# Changing a minibinder against UPF0235 protein ENW23_15990

The target is UPF0235 protein ENW23_15990, from Verrucomicrobiota.

Target sequence: MARVDGRRTFLERSFQTIATMNPAWLNPSSDFVTISIKVQPRAAQNAVRDTGGPELHVRLTAPPVDNEANVELVRFFAKLLDCPRNSIQIRRGHSSRHKVVEIRGLTPDLIVNRLLANKD

Starting binder: DEERIMIIRELIFFFYEAITELRIRIREARKNGASREERRYYIRLYRIAKYNYRRLARMLEEALQ

Backbone model:
């Protein structure tokens, strides 16, 4: 079978189109970007995991639903995103595992690349 | 309406075709030891496509009631 056909060329263009789309957990605004996350507390180490759903999964070592977890989340994201902590705010879900985090000063592409980077 | 339903079906087909191919590419990338960057690219696209496919499928189901 020939390796070049119209279906394969169409699918490559489809991949390029899909590559321009934001993940379901990321919503840009004119002044900032919000990301929807689900916190998994009491983890062995801080980590980010993209499950493909409407919430980015974030593992934190701190206990859930208290100020320590929120401080650790902001510190962790600031480190991953290489940005000041004051560029990151928890917009909703301060006492919930389901949180909306606001990020200022970074593009959607940069946020996705930095949050999902893995140097294994 | 009929035009909306037709558009939803075209988008479902778009994502379904992409998902099908992406599954193959992910499996082959893992089997062949492709770079982590290449594997992550396909997995990222797969997750976006699958989420949108599921959302569109729900919209179509509701539109056909």
């Amino acid at each position: 079978m020939a390796r070049v056909d119209g279906r394969r060329t169409f699918l490559e263009r489809s991949f390029q189109t899909i590559a321009t789309m934001n993940p379901a957990w990321l919503n840009p605004s004119s002044d900032f970007v919000t990301i929807s996350i689900k916190v998994q507390p009491r983890a062995a180490q801080n980590a980010v995991r993209d499950t493909g759903g409407p919430e980015l999964h974030v593992r934190l070592t701190a206990p859930p639903v208290d100020n320590e977890a929120n401080v650790e989340l902001v510190r962790f994201f600031a480190k991953l995103l290489d940005c000041p902590r004051n560029s990151i705010q928890i917009r909703r879900g301060h006492s919930s595992r389901h949180k909306v985090v606001e990020i200022r000063g970074l593009t959607p592409d940069l946020i996705v690349n930095r949050l999902l980077a893995n140097k294994d | 309406d009929e035009e909306r339903i037709m558009i939803i079906r075209e988008l479902i087909f778009f994502f379904y075709e992409a998902i099908t191919e992406l599954r193959i590419r992910i499996r082959e990338a893992r089997k062949n030891g492709a770079s982590r960057e290449e594997r992550r690219y396909y997995i990222r696209l797969y997750r976006i496509a699958k989420y949108n496919y599921r959302r569109l499928a729900r919209m179509l189901e509701e539109a056909l009631q």

Every structure and binding outcome here is a computed prediction, and none has been measured in an assay.

1. Does Y51H+N52H, in the binder's second helix, strengthen predicted binding over the starting design? No, it weakens it. Binder H52 settles against target M21, which N52 only grazed, and hydrogen-bonds to the target's N22 backbone. But the smaller H51 keeps only target A24, where Y51 also reached P54, and binder R36 loses its salt bridge to target D120. The losses may outweigh the gains, and the starting design remains the current lead.

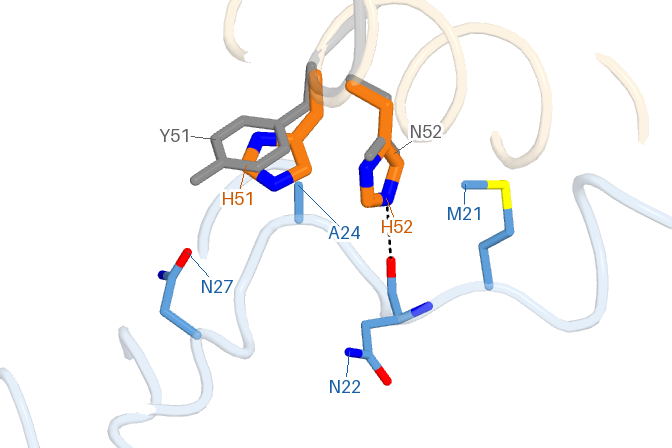
Y51H+N52H near target M21, N22, A24 and N27, with the old binder laid onto the new pose, old side chains gray, new ones orange and target residues blue. Each close-up shows one of several predicted models, with close polar atoms joined by dashes; the discussion ignores those that don't recur across predictions.

2. Suppose F14H+L45I+I48V is introduced. What happens to binding? It is predicted to weaken greatly, and the complex cannot be modelled reliably. In the current lead, first-helix F14 and second-helix L45 and I48 all press against target I18 and its neighbours. A polar ring and two reshaped aliphatic side chains plausibly cover this hydrophobic patch less well, though no one change can be singled out.

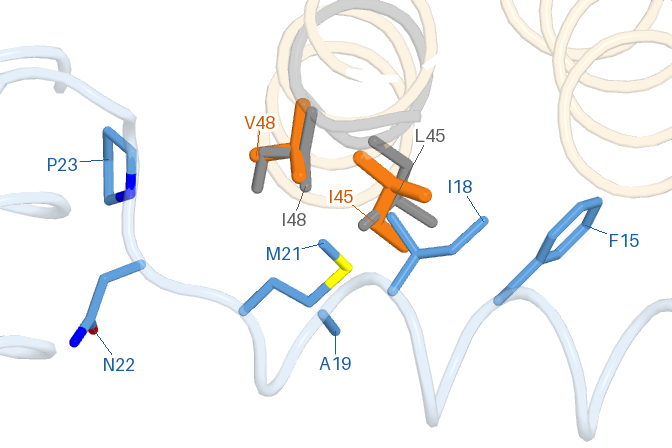
L45I and I48V near target F15, I18, A19, M21, N22 and P23.

3. Is I43R+N52H, in the second helix, expected to bind more strongly, more weakly or the same? More weakly. Binder R43, like I43 before it, finds no lasting partner. H52 rests against target M21, but binder R36 again loses its salt bridge to target D120, perhaps with too little gained in return.

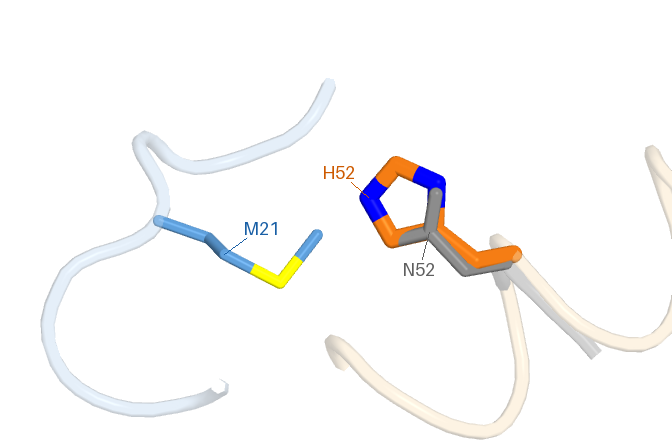
N52H beside target M21.

4. Does A18I+R25H, in the first helix, help or hurt? It hurts predicted binding badly, leaving no trustworthy bound structure. Binder A18 lies just within reach of target F15 and I18, where a branched side chain may not fit. Binder R25, although near the like-charged target R8, leans on target F15 and forms a salt bridge with target E12 that histidine is unlikely to replace.

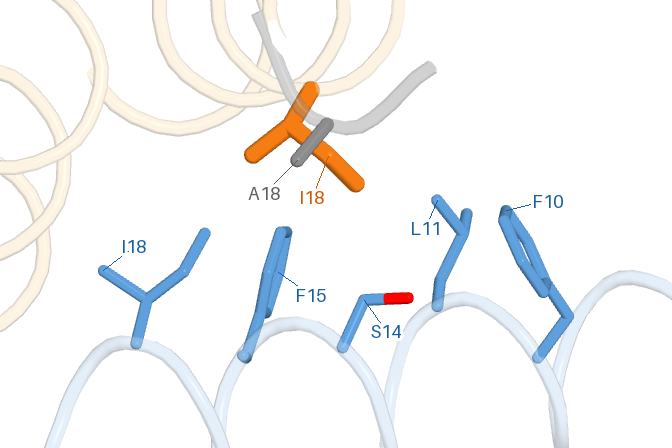
A18I among target F10, L11, S14, F15 and I18.

5. Does R44F+R47L+Y51H, along the second helix, bring stronger binding than the current lead? Yes, predicted binding is much stronger, and this becomes the current lead. Binder R44 hardly engaged the target, whereas F44 lies against target D109 and V112. Position 47 leaves the target's D50 loop and, as leucine, meets target V112, L116 and A117. H51 fits among target P23, A24, D50 and G52, hydrogen-bonding to D50 and the A24 backbone. Binder R40 also engages target L110 and N113, while binder R36 releases target D120. Covering the hydrophobic face of the target's last helix is a likely source of the gain, but the three changes share the credit.

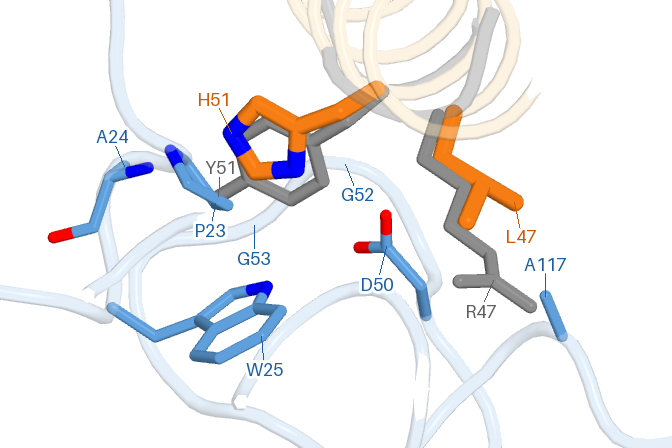
Y51H and R47L near target P23, A24, W25, D50, G52, G53 and A117, with the old binder laid onto the new pose.

6. What happens if I43R+N52H is now added to the current lead? Binding is expected to improve, and both changes are carried forward. Binder I43 only brushed target N113 and A117, but R43 hydrogen-bonds to the N113 side chain and the backbone of N113, L116 and A117. Arginine suits the end of a helix, where backbone carbonyls lie exposed. Binder H52 adds contact with target M21 and a hydrogen bond to the N22 backbone, and binder R58 bonds to the target's T51 backbone. This same pair lost in step 3, so step 5 has probably brought position 43 within reach of its partners.

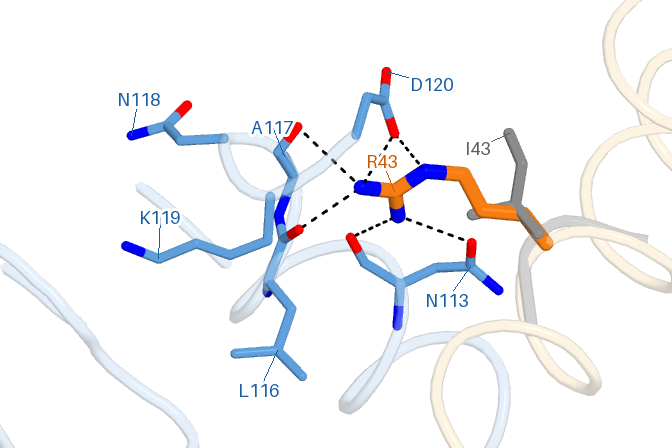
I43R near target N113, L116, A117, N118, K119 and D120.

7. How should Y41F+A49N, in the second helix, be classed: stronger, weaker or unchanged? Weaker, by prediction. Binder F41 loses the faint contact Y41 had with target F15 and A19, while N49 gains a hydrogen bond to the target's A19 backbone. The binder's first helix picks up target L11, but its F14 leaves target S14 and I18 and its F15 leaves target M21. The new bond seems a poor trade for that packing.

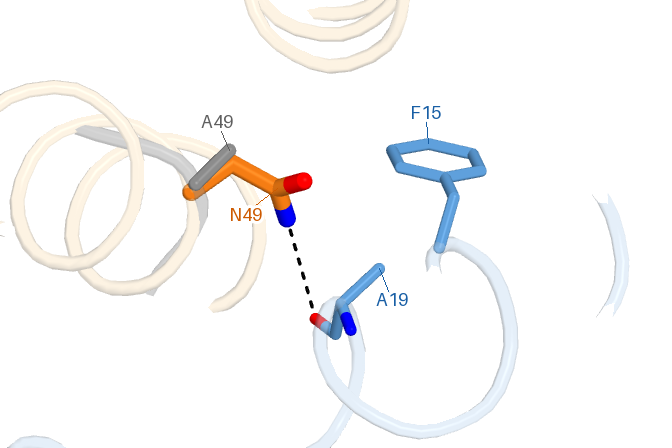
A49N near target F15 and A19, with the old binder laid onto the new pose.

8. Does F15M+H51S, one change in each helix, help or hurt? It hurts, with a large predicted loss. Binder M15 keeps target M21 but no longer covers I18. S51 still hydrogen-bonds to target D50, yet gives up the histidine's fit against the surrounding loops and its bond to the target's A24 backbone. Both changes remove a ring, and the lost surface probably matters.

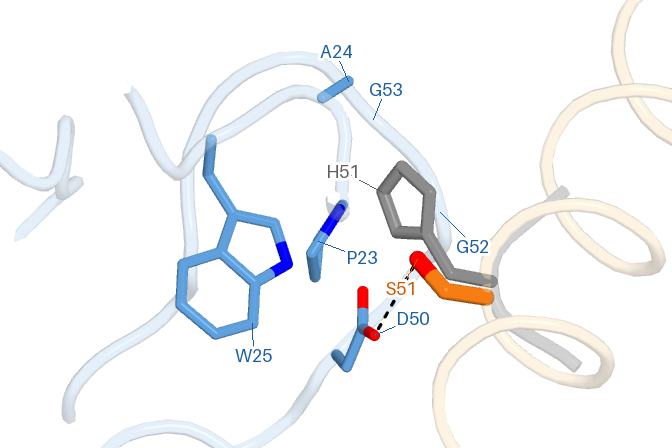
H51S near target P23, A24, W25, D50, G52 and G53.

9. Does F44Y+I48M+H52Q, in the second helix, outdo the current lead? No, modelled binding weakens. Binder Y44 keeps the phenylalanine's contacts and adds a hydrogen bond to the target's M21 backbone, and M48 touches the same residues as I48. Q52, however, lacks the bond to the target's N22 backbone. Binder R40 and R58 also lose their links to target D109 and T51. These polar losses may contribute, but the cause is not isolated.

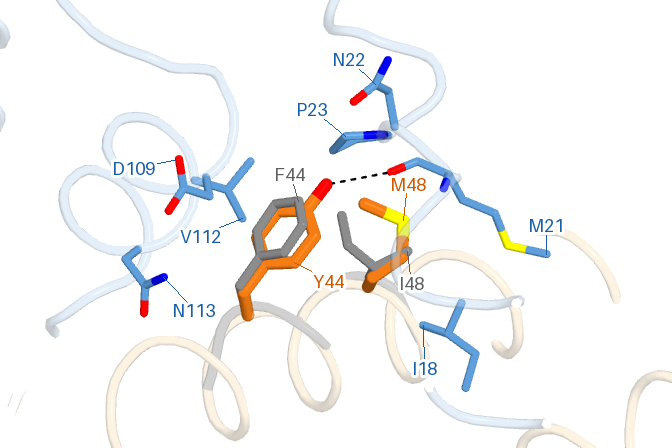
F44Y and I48M near target I18, M21, N22, P23, D109, V112 and N113.

10. Suppose the binder receives A18W+L47V+K50V. How does it fare? Predicted binding falls sharply. On the second helix, V47 still meets target V112 and L116, and position 50 stays clear of the target. On the first, bulky W18 presses against target F15 and A19, and the binder sits differently: its F14 leaves target S14 and I18, and its F15 leaves target M21. Tryptophan may be wedging the helix out of place.

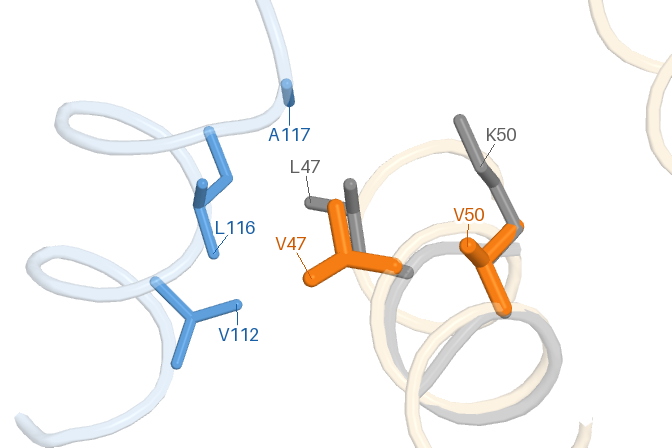
L47V and K50V with target V112, L116 and A117, the old binder laid onto the new pose.

11. Which describes E21I+F44E+R58E: stronger, weaker or no change? Far weaker in the prediction, with no dependable placement of the binder. First-helix E21 had a salt bridge to target R7, which isoleucine cannot form. On the second helix, E44 would put a negative charge beside target D109 and hydrophobic V112, and E58 cannot donate arginine's hydrogen bond to the target's T51 backbone. Any of these could contribute.

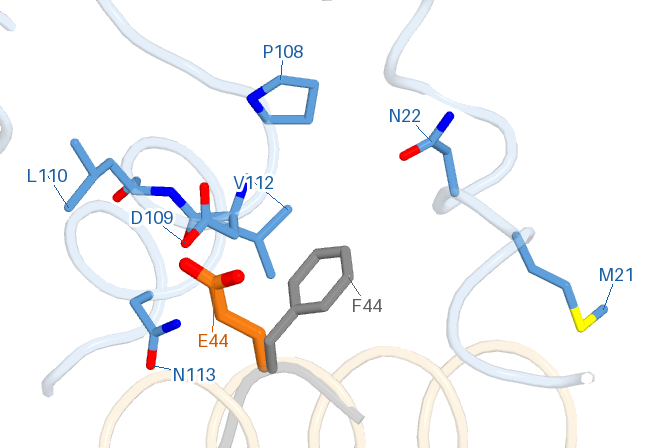
F44E near target M21, N22, P108, D109, L110, V112 and N113, with the variant laid onto the earlier design's pose.

12. Does R40D+F44Y, in the second helix, help or hurt? Neither: computed binding is about the same, so the current lead stands. Binder D40 loses the arginine's salt bridge to target D109 and its packing against L110 and N113, keeping only a backbone hydrogen bond to N113. Y44 covers target D109 and V112 as F44 did. The salt bridge therefore looks dispensable.

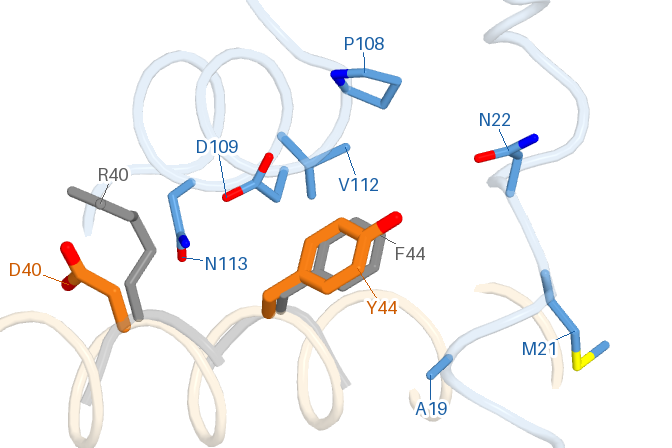
F44Y and R40D near target A19, M21, N22, P108, D109, V112 and N113.

13. Does I8L+H51Y+H52Q strengthen binding? No, it is predicted to be much weaker. First-helix position 8 stays away from the target. Second-helix Y51 reaches target W25 and G53 but loses the hydrogen bond to D50, and Q52 bonds to the backbone of target M21 instead of N22. Binder I48 slips off target N22 and P23, and binder E21 off target F15. Despite a new salt bridge from binder R54 to target D50, the larger ring may be disturbing the neighbouring fit.

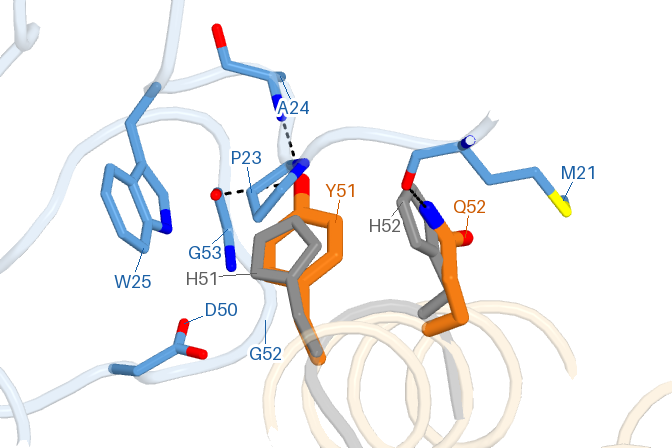
H51Y+H52Q near target M21, P23, A24, W25, D50, G52 and G53.

14. What would F44K+I48V, in the second helix, do to binding? Little, according to the prediction, and it is not adopted. Binder K44 still lies along target V112, forms a salt bridge with D109 and hydrogen-bonds to N22 and the M21 backbone. V48 preserves the isoleucine's contacts. Meanwhile binder R40 loses target D109 and nears the like-charged R114, and binder E21 loses its bridge to target R7. Gains and losses may cancel.

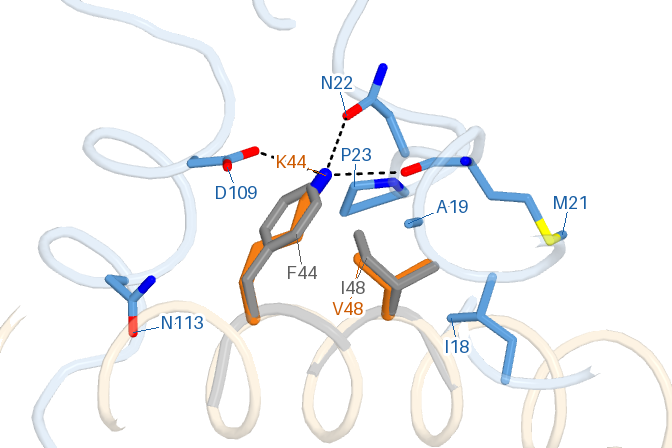
F44K+I48V near target I18, A19, M21, N22, P23, D109 and N113.

15. Where does F15Y+E17W+R55K fall: stronger, weaker or level? Predicted binding is weaker. First-helix W17 gains target F10, L11 and S14, where E17 only skimmed R7. But binder Y15 loses target I18, and binder E21 loses target F15. Second-helix position 55 remains marginal, near target G52. Extra contact at the edge apparently does not repay looser packing at the centre.

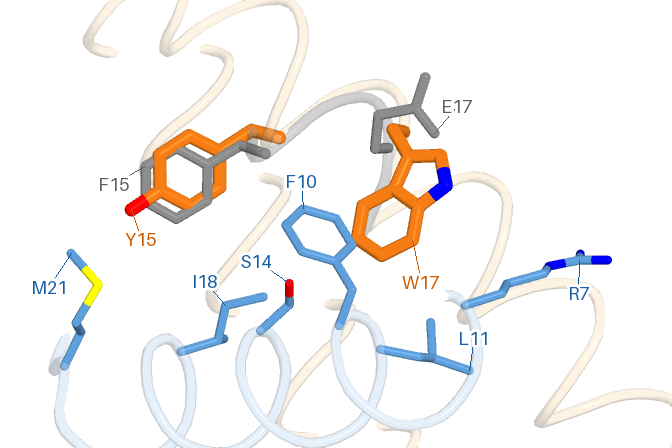
E17W and F15Y near target R7, F10, L11, S14, I18 and M21.

16. Does F15I+R30H+F44K help or hurt? It is expected to hurt. First-helix position 30 stays out of the interface. Binder I15 holds target I18 but not M21, and binder F14 trades target I18 for F10. K44 bridges to target D109 but now misses V112, while binder R43 loses its bond to the target's A117 backbone. Since F44K was tolerated in step 14, suspicion falls more on F15I.

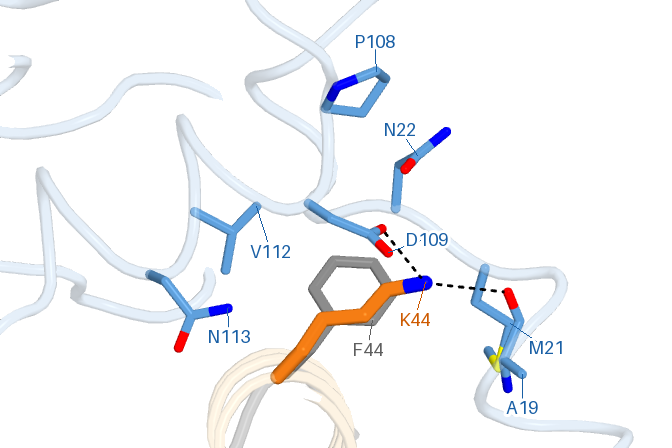
F44K near target A19, M21, N22, P108, D109, V112 and N113.

17. Does F44I+R54H, in the second helix, improve on the current lead? No, modelled binding roughly matches it. Binder I44 touches target D109 and N113 rather than V112. H54 loses the arginine's hydrogen bond to the target's D50 backbone and only grazes T51 and G52. Binder R40 also lets go of target D109 and L110. The contacts do not explain why these losses cost so little.

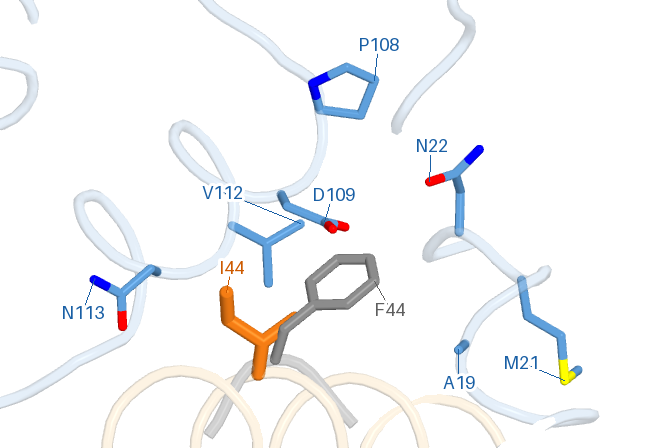
F44I near target A19, M21, N22, P108, D109, V112 and N113.

18. Suppose A18F+R40M is introduced. What follows? A large drop in predicted binding. First-helix F18 makes new contact with target L11 and S14 and presses on F15 and I18, but binder E21 leaves target F15 and binder R58 loses the target's T51 backbone. Second-helix M40 keeps target N113 without the bridge to D109. Losing that bridge was harmless in step 12, so crowding at position 18 is the likelier cause.

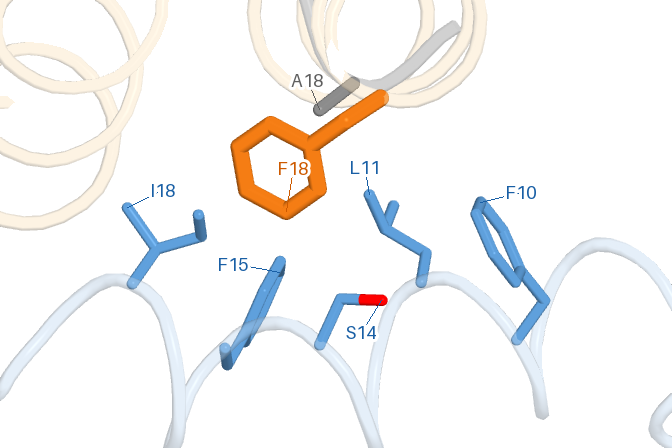
A18F among target F10, L11, S14, F15 and I18.

The best design overall is the one from step 6. It carries I43R+R44F+R47L+Y51H+N52H, has a confidently modelled interface and is predicted to bind far better than the starting binder.

Final binder: DEERIMIIRELIFFFYEAITELRIRIREARKNGASREERRYYRFLYLIAKHHYRRLARMLEEALQ

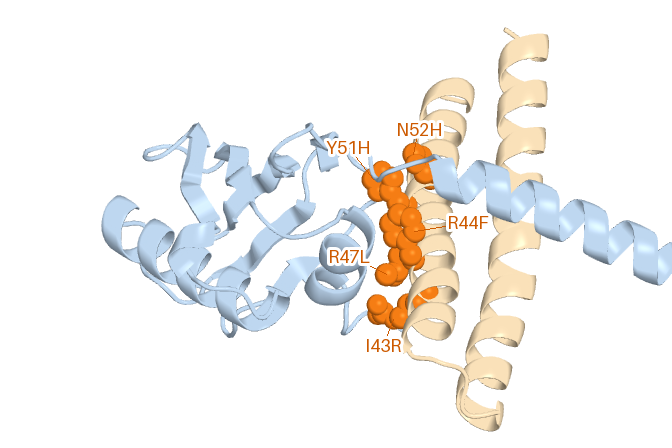
The whole final complex, with the target pale blue, the binder pale orange and side chains that differ from the start as orange spheres.

Although every step combines changes, the predictions favor a consistent pattern. The target's hydrophobic patch at F15, I18 and M21 is best covered by binder F14, F15, L22, L45 and I48, with valine tolerated at 48 in one combination. Phenylalanine at binder position 15 spans target I18 and M21, which methionine, tyrosine and isoleucine each fail to do. Binder position 18 appears to need a small residue, since every variant with a bulkier one is predicted to be far worse.

At the target's last helix, the predictions favor a hydrophobic side chain such as leucine at binder position 47, against V112 and L116, and arginine at 43 to bond with the exposed backbone, once the neighbouring residues place it there. Binder position 44 accepts phenylalanine, tyrosine, lysine or isoleucine in suitable company, while an acid beside target D109 looks risky. Binder R40 and R54 seem replaceable.

At the target's loops, the predictions favor histidines at binder positions 51 and 52, hydrogen-bonding to target D50 and the backbone of A24 and N22, provided the step 5 changes at 44 and 47 accompany them. Above all, they argue against added bulk or new contacts that pull the binder's F14 and F15 off the central patch.